The target was the general stress protein FMN-binding split barrel domain-containing protein from Holdemania massiliensis.

Target sequence: MKVLEDKKWIQGKWIKNQECSDLELRKRMDVFTDLLQRKKTMVCSYPSPTGMIISKAVYINFVENGKEIWINTDENAEFCQYLKSNKQVTGIIFDEESVCGVMLQGQAEFEQREAYIRKSWRSELNDWYPEGMFGGDFKVIHFTIQQIKVFFDSRETYIEL

Starting antibody Fv, with heavy (HC) and light (LC) chains each numbered sequentially: VH: EVQLQQSGAELVKPGSSVKISCKTSGDDFTVDYMNWVKQSHGKSLEWIGNINPSLGYTRYNQKFKGKATLTVDKSSSTAYIQLNSLTSEDSAVYYCARNPRIDSIFYFFVMGYWGQGTTLTVSS VL: DIVMTQSPASLSASVGDTVTITCRASEFISNELTWYQQKQGGSPQLLVYAADNLADAVPSRFSGSGSGTQFSLKINRLQPEDFGTYYCQHYEQNNLAFGGGTKLEIK

A model of the two together, with the target as the first chain:
């Protein structure tokens, strides 16, 4: 892991820190890991064909190896069409109560492995996808996180994973 | 080196409560999660839950909700598990355990450092 | 819920032997499997995480393998300190289970 930038809000200004201590980096990673484990949704953002930024809420189906996320979308969704020719996705998870958050940046690909598609399926999805997990409308996306920006305790830390 | 020192063995009556402690030395107490694990005689290990000392977040295995309460005292670098309404089924060895060092933090339920265990005996 | 089935339940072996312990998940868990060693009278200790990554200070005679539902722990050239009980554990967000254990005894 590599800290790309670390800054703290002091008296109305963002002040860049020259170094991020091991303790502070561990706290930032705790925030990231905790949000990823307990939050069930994130907001994804991507550019439309006209250059407008589109945001959508997605459900986090599961996480693997601490930085790989599986989400789903509908075949006819604009997000799905974007992913057919683009891989870059930004996500954000925010917790209002503890006033902390993480921005996620990485690569998204369509998941094709049957075991991962089955693991992403939930019984409540029958109401949304009546033809089931292999009916053609249910699309599973494998999102690999490459970089994060953690906000916690009036401090922003940008980390390459 | 990171060390987790647990409180001593407990012999208690059914229906009572007990509080087991786990003190961290050799590392900062306020980072990483403190996990609690039960090992009954003749049975495997069971995860009870965890707590992050700095963030205050707790998680419980559904089986232990209402049975166990996890707390911390940051000033003494000590984590606690309180067990209520004790029965003979609660007799076991209880371990505290912490995640590996930062390079392994992505593996949230991986327990790299373990206390020595605390034997709880619930006897009439 | 995912059930972890270890085999064998117990195993007798001599110093210098090579042994293999297996762990099977009732459902696909990809590579999210951990191995622990518990020596008699001691606490569990981390051996392997993410199926095949050795924890710090673990001797290279230990190796983990497998993915999906079938996993193995191999111990080459058994040493006296290797006798004890071995546990597998699967993990994923909020779903965690241990195997029943494999007791490795001196022959």
């Amino acid at each position: 892991m590599k800290v790309l930038e670390d800054k703290k809000w002091i008296q109305g200004k963002w002040i860049k820190n020259q170094e991020c201590s091991d303790l502070e980096l561990r706290k930032r990673m705790d925030v990231f890991t905790d949000l990823l484990q307990r939050k069930k949704t994130m907001v994804c953002s991507y550019p439309s064909p006209t250059g407008m930024i589109i945001s959508k809420a997605v459900y986090i189906n599961f996480v693997e190896n601490g930085k790989e996320i599986w989400i789903n979308t509908d075949e006819n969704a604009e997000f799905c069409q974007y992913l057919k020719s683009n891989k870059q996705v930004t996500g954000i998870i925010f917790d209002e109560e503890s006033v902390c958050g993480v921005m996620l940046q990485g690569q998204a690909e369509f998941e094709q492995r049957e075991a991962y598609i089955r693991k992403s399926w939930r019984s409540e999805l029958n109401d949304w996808y009546p033809e089931g997990m292999f009916g053609g409308d249910f699309k599973v996306i494998h999102f690999t996180i490459q970089q994060i920006k953690v906000f916690f305790d009036s401090r922003e830390t940008y980390i390459e994973l | 080196e990171v060390q987790l020192q647990q409180s001593g063995a407990e012999l208690v009556k059914p229906g009572s409560s007990v509080k087991i402690s786990c003190k961290t030395s050799g590392d900062d107490f306020t980072v990483d999660y403190m996990n609690w694990v039960k090992q009954s005689h003749g049975k495997s290990l069971e995860w009870i839950g965890n707590i992050n000392p700095s963030l205050g977040y707790t998680r419980y295995n559904q089986k232990f909700k209402g049975k166990a309460t996890l707390t911390v005292d940051k000033s003494s670098s000590t984590a606690y598990i309180q067990l209520n309404s004790l029965t003979s089924e609660d007799s076991a060895v209880y371990y505290c355990a912490r995640n590996p060092r930062i390079d392994s933090i992505f593996y949230f339920f991986v327990m790299g450092y373990w206390g020595q265990g605390t034997t709880l005996t619930v006897s009439s | 819920d995912i059930v972890m089935t270890q085999s064998p339940a117990s195993l007798s072996a001599s110093v210098g032997d090579t042994v293999t312990i297996t762990c099977r998940a009732s459902e696909f868990i990809s590579n999210e499997l951990t191995w622990y060693q518990q020596k008699q009278g001691g606490s569990p200790q981390l051996l392997v995480y993410a199926a095949d990554n050795l924890a710090d200070a673990v001797p290279s005679r230990f190796s983990g393998s497998g993915s999906g539902t079938q996993f193995s722990l191999k111990i080459n050239r058994l040493q006296p300190e290797d006798f004890g009980t071995y546990y597998c554990q699967h993990y994923e967000q909020n779903n965690l289970a241990f195997g029943g254990g494999t007791k490795l005894e001196i022959k």

All structures and binding effects described here were computed, not measured.

## Round 1: HC Y33F

HC Y33, in CDR-H1, packed against and hydrogen-bonded to the target's helical residue D34. The model suggested that Y33F left affinity about where it was, and the change was not kept. Phenylalanine retained the packing but lacked the hydroxyl for the hydrogen bond, which therefore appeared dispensable.

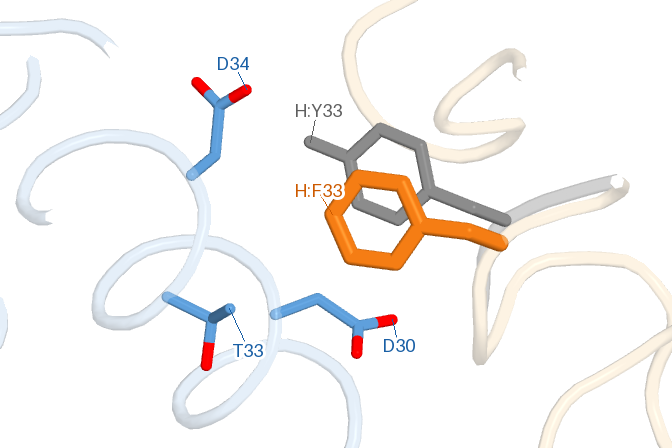
HC Y33F beside target D30, T33 and D34, with the old side chain gray, the new one orange and target residues blue. Each close-up shows one of several predicted models, with close polar atoms joined by dashes; the text goes by what most predictions agree on, which may be fewer bonds.

## Round 2: HC R101Y

HC R101, in CDR-H3, had no consistent contact with the target. The predicted verdict on R101Y was a neutral change, so the working design stood. The tyrosine only grazed target R26, probably too lightly to matter.

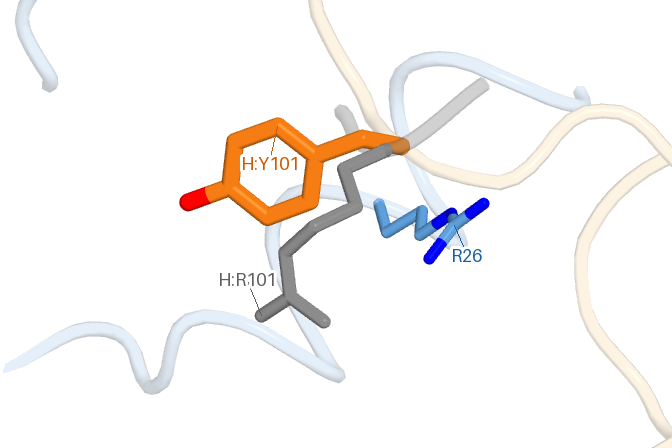
HC R101Y with target R26.

## Round 3: HC S54L

HC S54, in CDR-H2, made no lasting contact. Predicted affinity following S54L turned out higher, and this became the working design. Leucine packed against target K27, on a helix, and F152, on a strand. Nonpolar contact with the lysine's carbon chain and the aromatic ring likely outweighed the hydrogen bonds that HC Y57 lost to target R38 and S98.

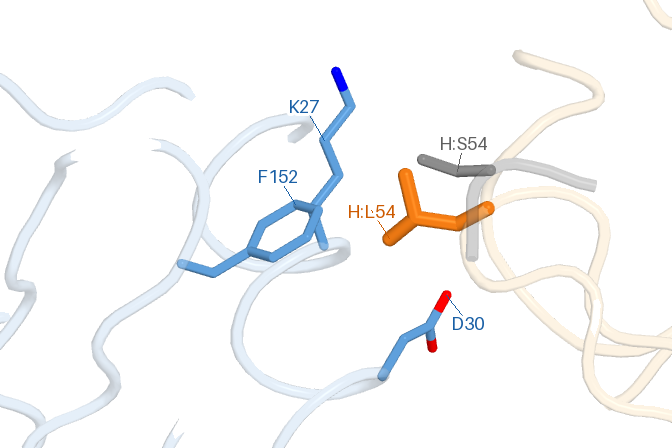
HC S54L with target K27, D30 and F152.

## Round 4: HC R101Y with L54 present

R101Y was tried again. HC R101 now lay against target R26, bringing two positive charges together. Modelled binding for the variant seemed stronger than for the working design, and the change was carried forward.

Tyrosine packed against target R26 and M29, plausibly replacing repulsion with a useful aromatic contact, although HC R98 now sat near R26. In round 2 there had been no such repulsion at position 101 to relieve, which may explain the different result.

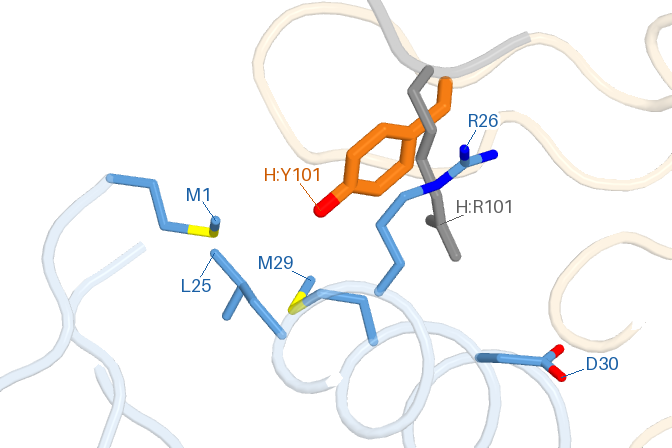
HC R101Y with target M1, L25, R26, M29 and D30.

## Round 5: HC L54R

HC L54 now rested against target K27, D30 and F152. The sequence containing L54R was predicted to bind more loosely and was dropped. The binding pose shifted, and arginine formed a salt bridge with target D30 while packing against L23, R26 and K27. Leaving F152 and bringing positive charge near R26 probably cost more than the salt bridge returned.

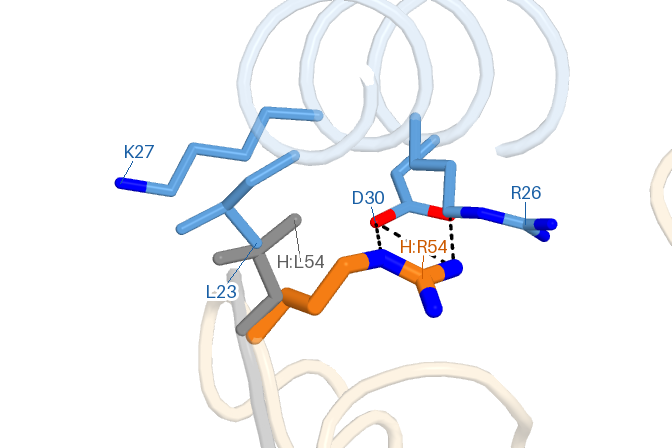
HC L54R with target L23, R26, K27 and D30, the old binder superimposed on the new pose.

## Round 6: HC L54A

The same leucine, touching target K27, D30 and F152, was shortened to alanine. Variant L54A behaved as a weaker binder in the model, so leucine stayed. Like the original serine, alanine made no stable contact, suggesting that this position needed enough reach as well as nonpolar character.

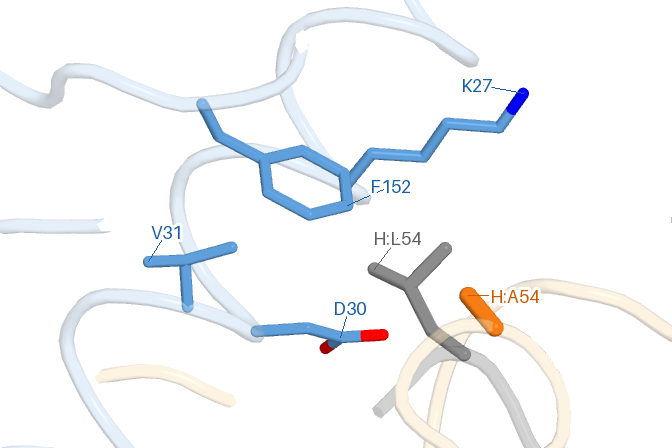
HC L54A with target K27, D30, V31 and F152.

## Round 7: HC D28S

HC D28, in CDR-H1, lay against target R26 and formed a salt bridge with it. The model suggested that D28S left affinity essentially unchanged, and it was not adopted. Serine merely brushed target L23. The lost bridge may have mattered little because other acidic CDR-H1 residues were available to R26.

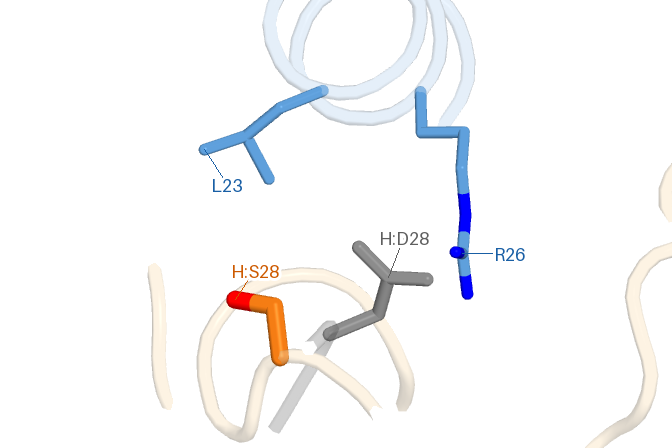
HC D28S with target L23 and R26.

## Round 8: HC R59Y

HC R59, in CDR-H2, formed a salt bridge with target D34 but also approached the positive R38. In summary, R59Y was predicted to be neutral, and the working design remained. Tyrosine packed against R38, and LC E92 gained a salt bridge with target K119. These gains and the relief of repulsion may have offset the lost bridge to D34.

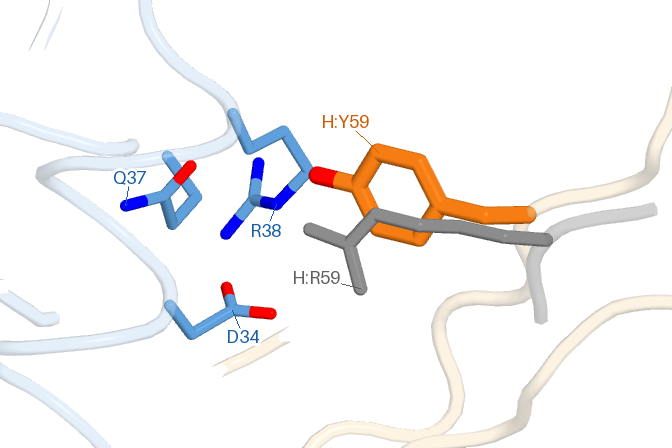
HC R59Y with target D34, Q37 and R38.

## Round 9: HC R59T

HC R59, still close to target D34 and R38, was next replaced by threonine. Computed affinity following R59T came out about the same, and the change was set aside. Threonine made no persistent contact, suggesting that the arginine's attraction and repulsion had roughly cancelled.

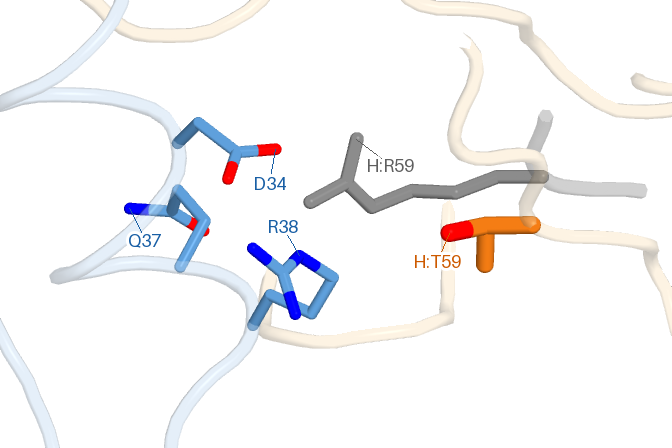
HC R59T with target D34, Q37 and R38.

## Round 10: HC F106V + LC F28M

HC F106, in CDR-H3, covered target M29, D30 and T33, while LC F28, in CDR-L1, met the helical target residues A115 and Y116. Predicted binding for the pair seemed weaker than for the working design, and neither was kept. Valine reached only T33 and methionine only A115. Reduced packing was the likely cause, but the loss could not be assigned to either change.

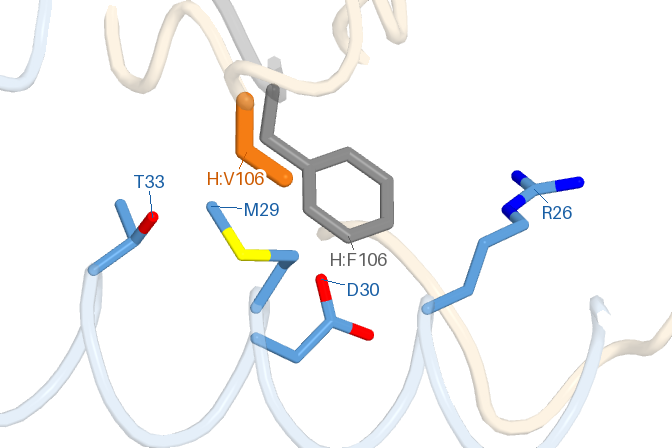
HC F106V with target R26, M29, D30 and T33.

## Round 11: HC Y33F + HC R59Q

Both old residues engaged target D34, HC Y33 through packing and a hydrogen bond, and HC R59 through a salt bridge that placed it near target R38. The sequence containing Y33F + R59Q was predicted to bind more tightly and became the working design.

HC F33 still packed against D34, HC Q59 had no regular contact, and HC N52 gained a hydrogen bond to D34. Perhaps the aspartate found a new partner while the repulsion with R38 disappeared. Y33F alone had been neutral in the starting design and R59Q was never tried alone, so the credit belonged to the pair.

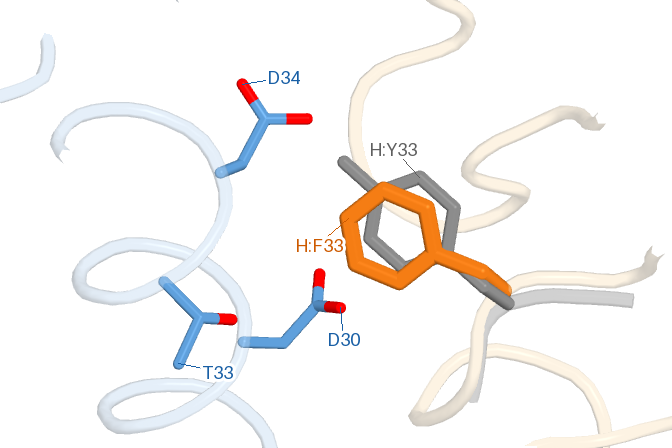
HC Y33F with target D30, T33 and D34.

## Round 12: HC Y57V

HC Y57, in CDR-H2, packed against target R38, D95 and E97 and hydrogen-bonded to D95 and S98. In the model, Y57V behaved as a binder equivalent to the working design, and it was not retained. Valine kept only the R38 contact, while HC F106 gained one with target R26. The tyrosine's polar contacts may have added little over contact with water.

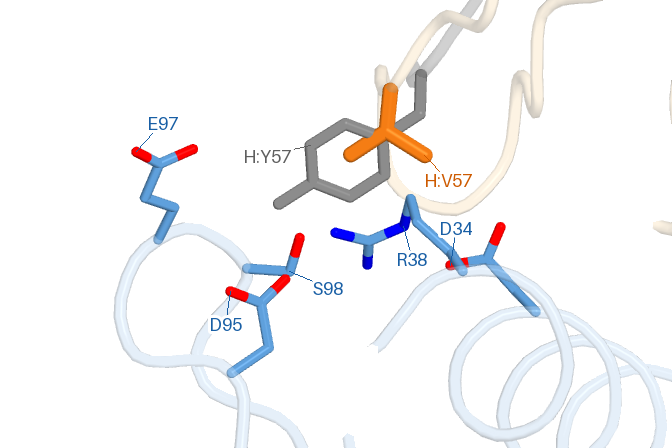
HC Y57V with target D34, R38, D95, E97 and S98.

## Round 13: HC F29I + HC Y57V

HC F29, in CDR-H1, had no steady hold on the target, whereas HC Y57 touched target R38, D95, E97 and S98. The model suggested that F29I + Y57V left affinity near its previous level, so neither was adopted. Isoleucine stayed clear of the target and valine again met only R38, consistent with round 12.

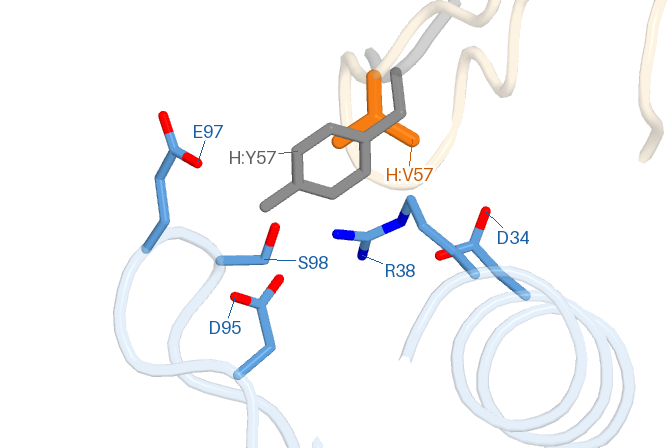
HC Y57V with target D34, R38, D95, E97 and S98.

## Round 14: HC F29I

HC F29, which lacked a stable target contact, was then changed alone. The computed result for F29I was neutral, and phenylalanine stayed. Isoleucine made no contact either, and one hydrophobic residue presumably stood in adequately for the other.

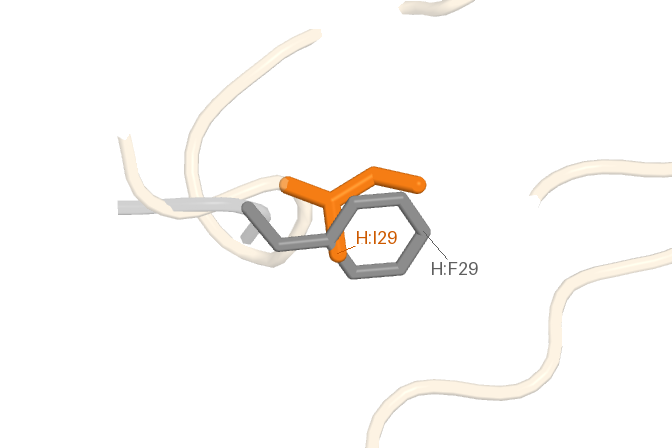
HC F29I, with no target residue close enough to be drawn.

## Round 15: HC L54I + LC E32Y

HC L54 packed against target K27, D30 and F152. LC E32, in CDR-L1, lay against target E64 and hydrogen-bonded to the backbone of N65. Predicted affinity following L54I + E32Y turned out far lower, and the pair was discarded. Both new residues kept the same partners, so the contacts did not explain the drop, and neither change could be singled out.

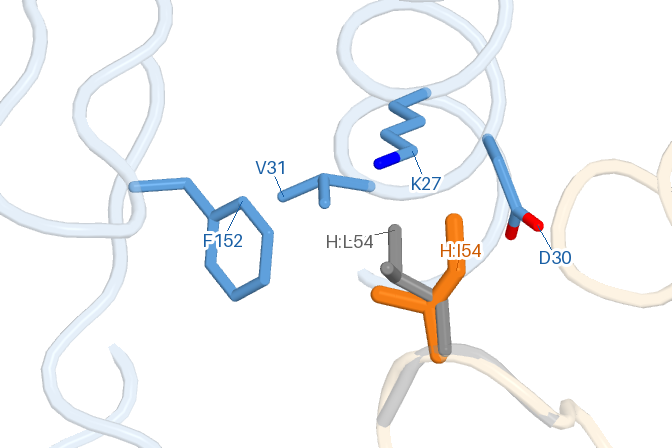
HC L54I with target K27, D30, V31 and F152.

## Round 16: HC V110T

HC V110, in CDR-H3, made no sustained contact with the target. Modelled binding for V110T seemed weaker than for the working design, which was retained. Threonine made no contact either, though HC L55 lost its packing against target V31. A polar group may have disturbed the loop's support, but the contacts offered no direct explanation.

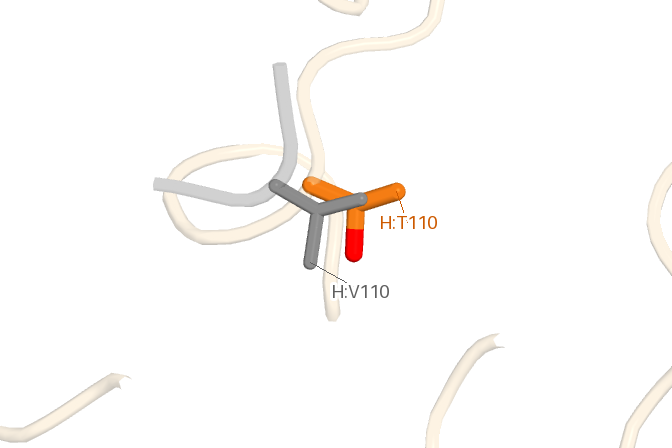
HC V110T, with no target residue close enough to be drawn.

## Round 17: HC S104L

HC S104, also in CDR-H3, had no regular target partner. The sequence containing S104L was predicted to bind about as tightly as before and was not kept. Leucine found no partner itself. Nearby loop residues gained packing against target M1, V63 and Q37, while HC D32 lost its salt bridge to target R26, effects that may have balanced.

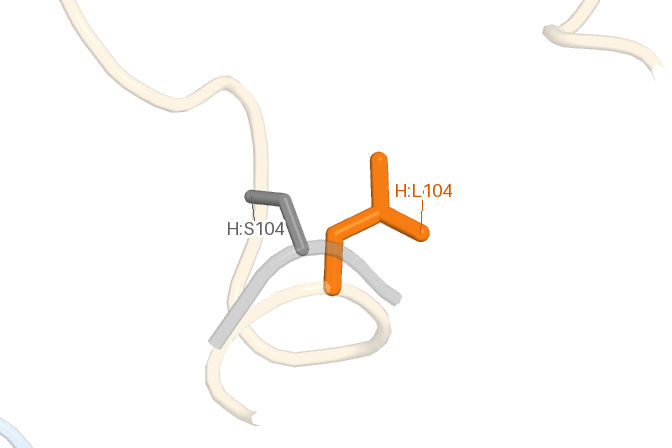
HC S104L, with no target residue close enough to be drawn.

## The overall best design

The best design came from round 11 and carried HC Y33F + S54L + R59Q + R101Y. It was predicted to bind far better than the starting antibody, with a confidently modelled interface.

Final sequence: VH: EVQLQQSGAELVKPGSSVKISCKTSGDDFTVDFMNWVKQSHGKSLEWIGNINPLLGYTQYNQKFKGKATLTVDKSSSTAYIQLNSLTSEDSAVYYCARNPYIDSIFYFFVMGYWGQGTTLTVSS VL: DIVMTQSPASLSASVGDTVTITCRASEFISNELTWYQQKQGGSPQLLVYAADNLADAVPSRFSGSGSGTQFSLKINRLQPEDFGTYYCQHYEQNNLAFGGGTKLEIK

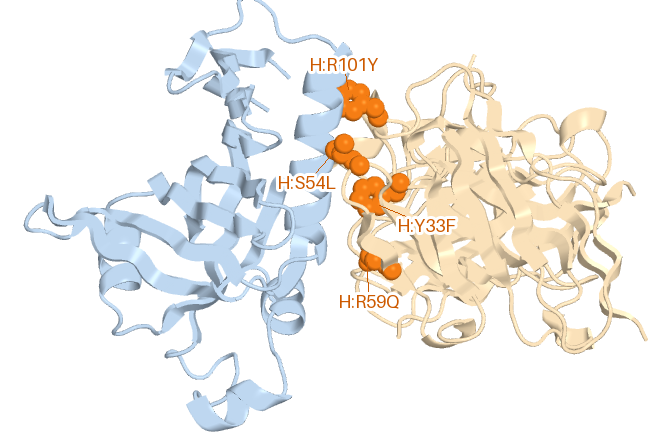
The final complex, with the target pale blue, the binder pale orange and side chains differing from the start as orange spheres.

## What this target wants from a binder

The predictions favored nonpolar and aromatic packing along the target helix running from L23 to R38. The clearest preferences were leucine at HC 54, reaching target K27 and F152, and, with that leucine present, tyrosine at HC 101 against target R26 and M29. Around target D34, they favored HC F33 together with the uncharged HC Q59, with HC N52 supplying a hydrogen bond.

Acidic HC D27 and D32 complemented target R26, while HC L55, I105 and F108 added packing that was never tested directly. The aromatic HC F106 and LC F28 appeared worth keeping, at least as a pair. HC 28, 29, 57 and 104 tolerated the substitutions tried.

The predictions argued against a small or positively charged side chain at HC 54, threonine at HC 110, and the combination HC L54I + LC E32Y. More broadly, they favored keeping positive side chains away from target R26 and R38, even where a neighboring aspartate offered a salt bridge.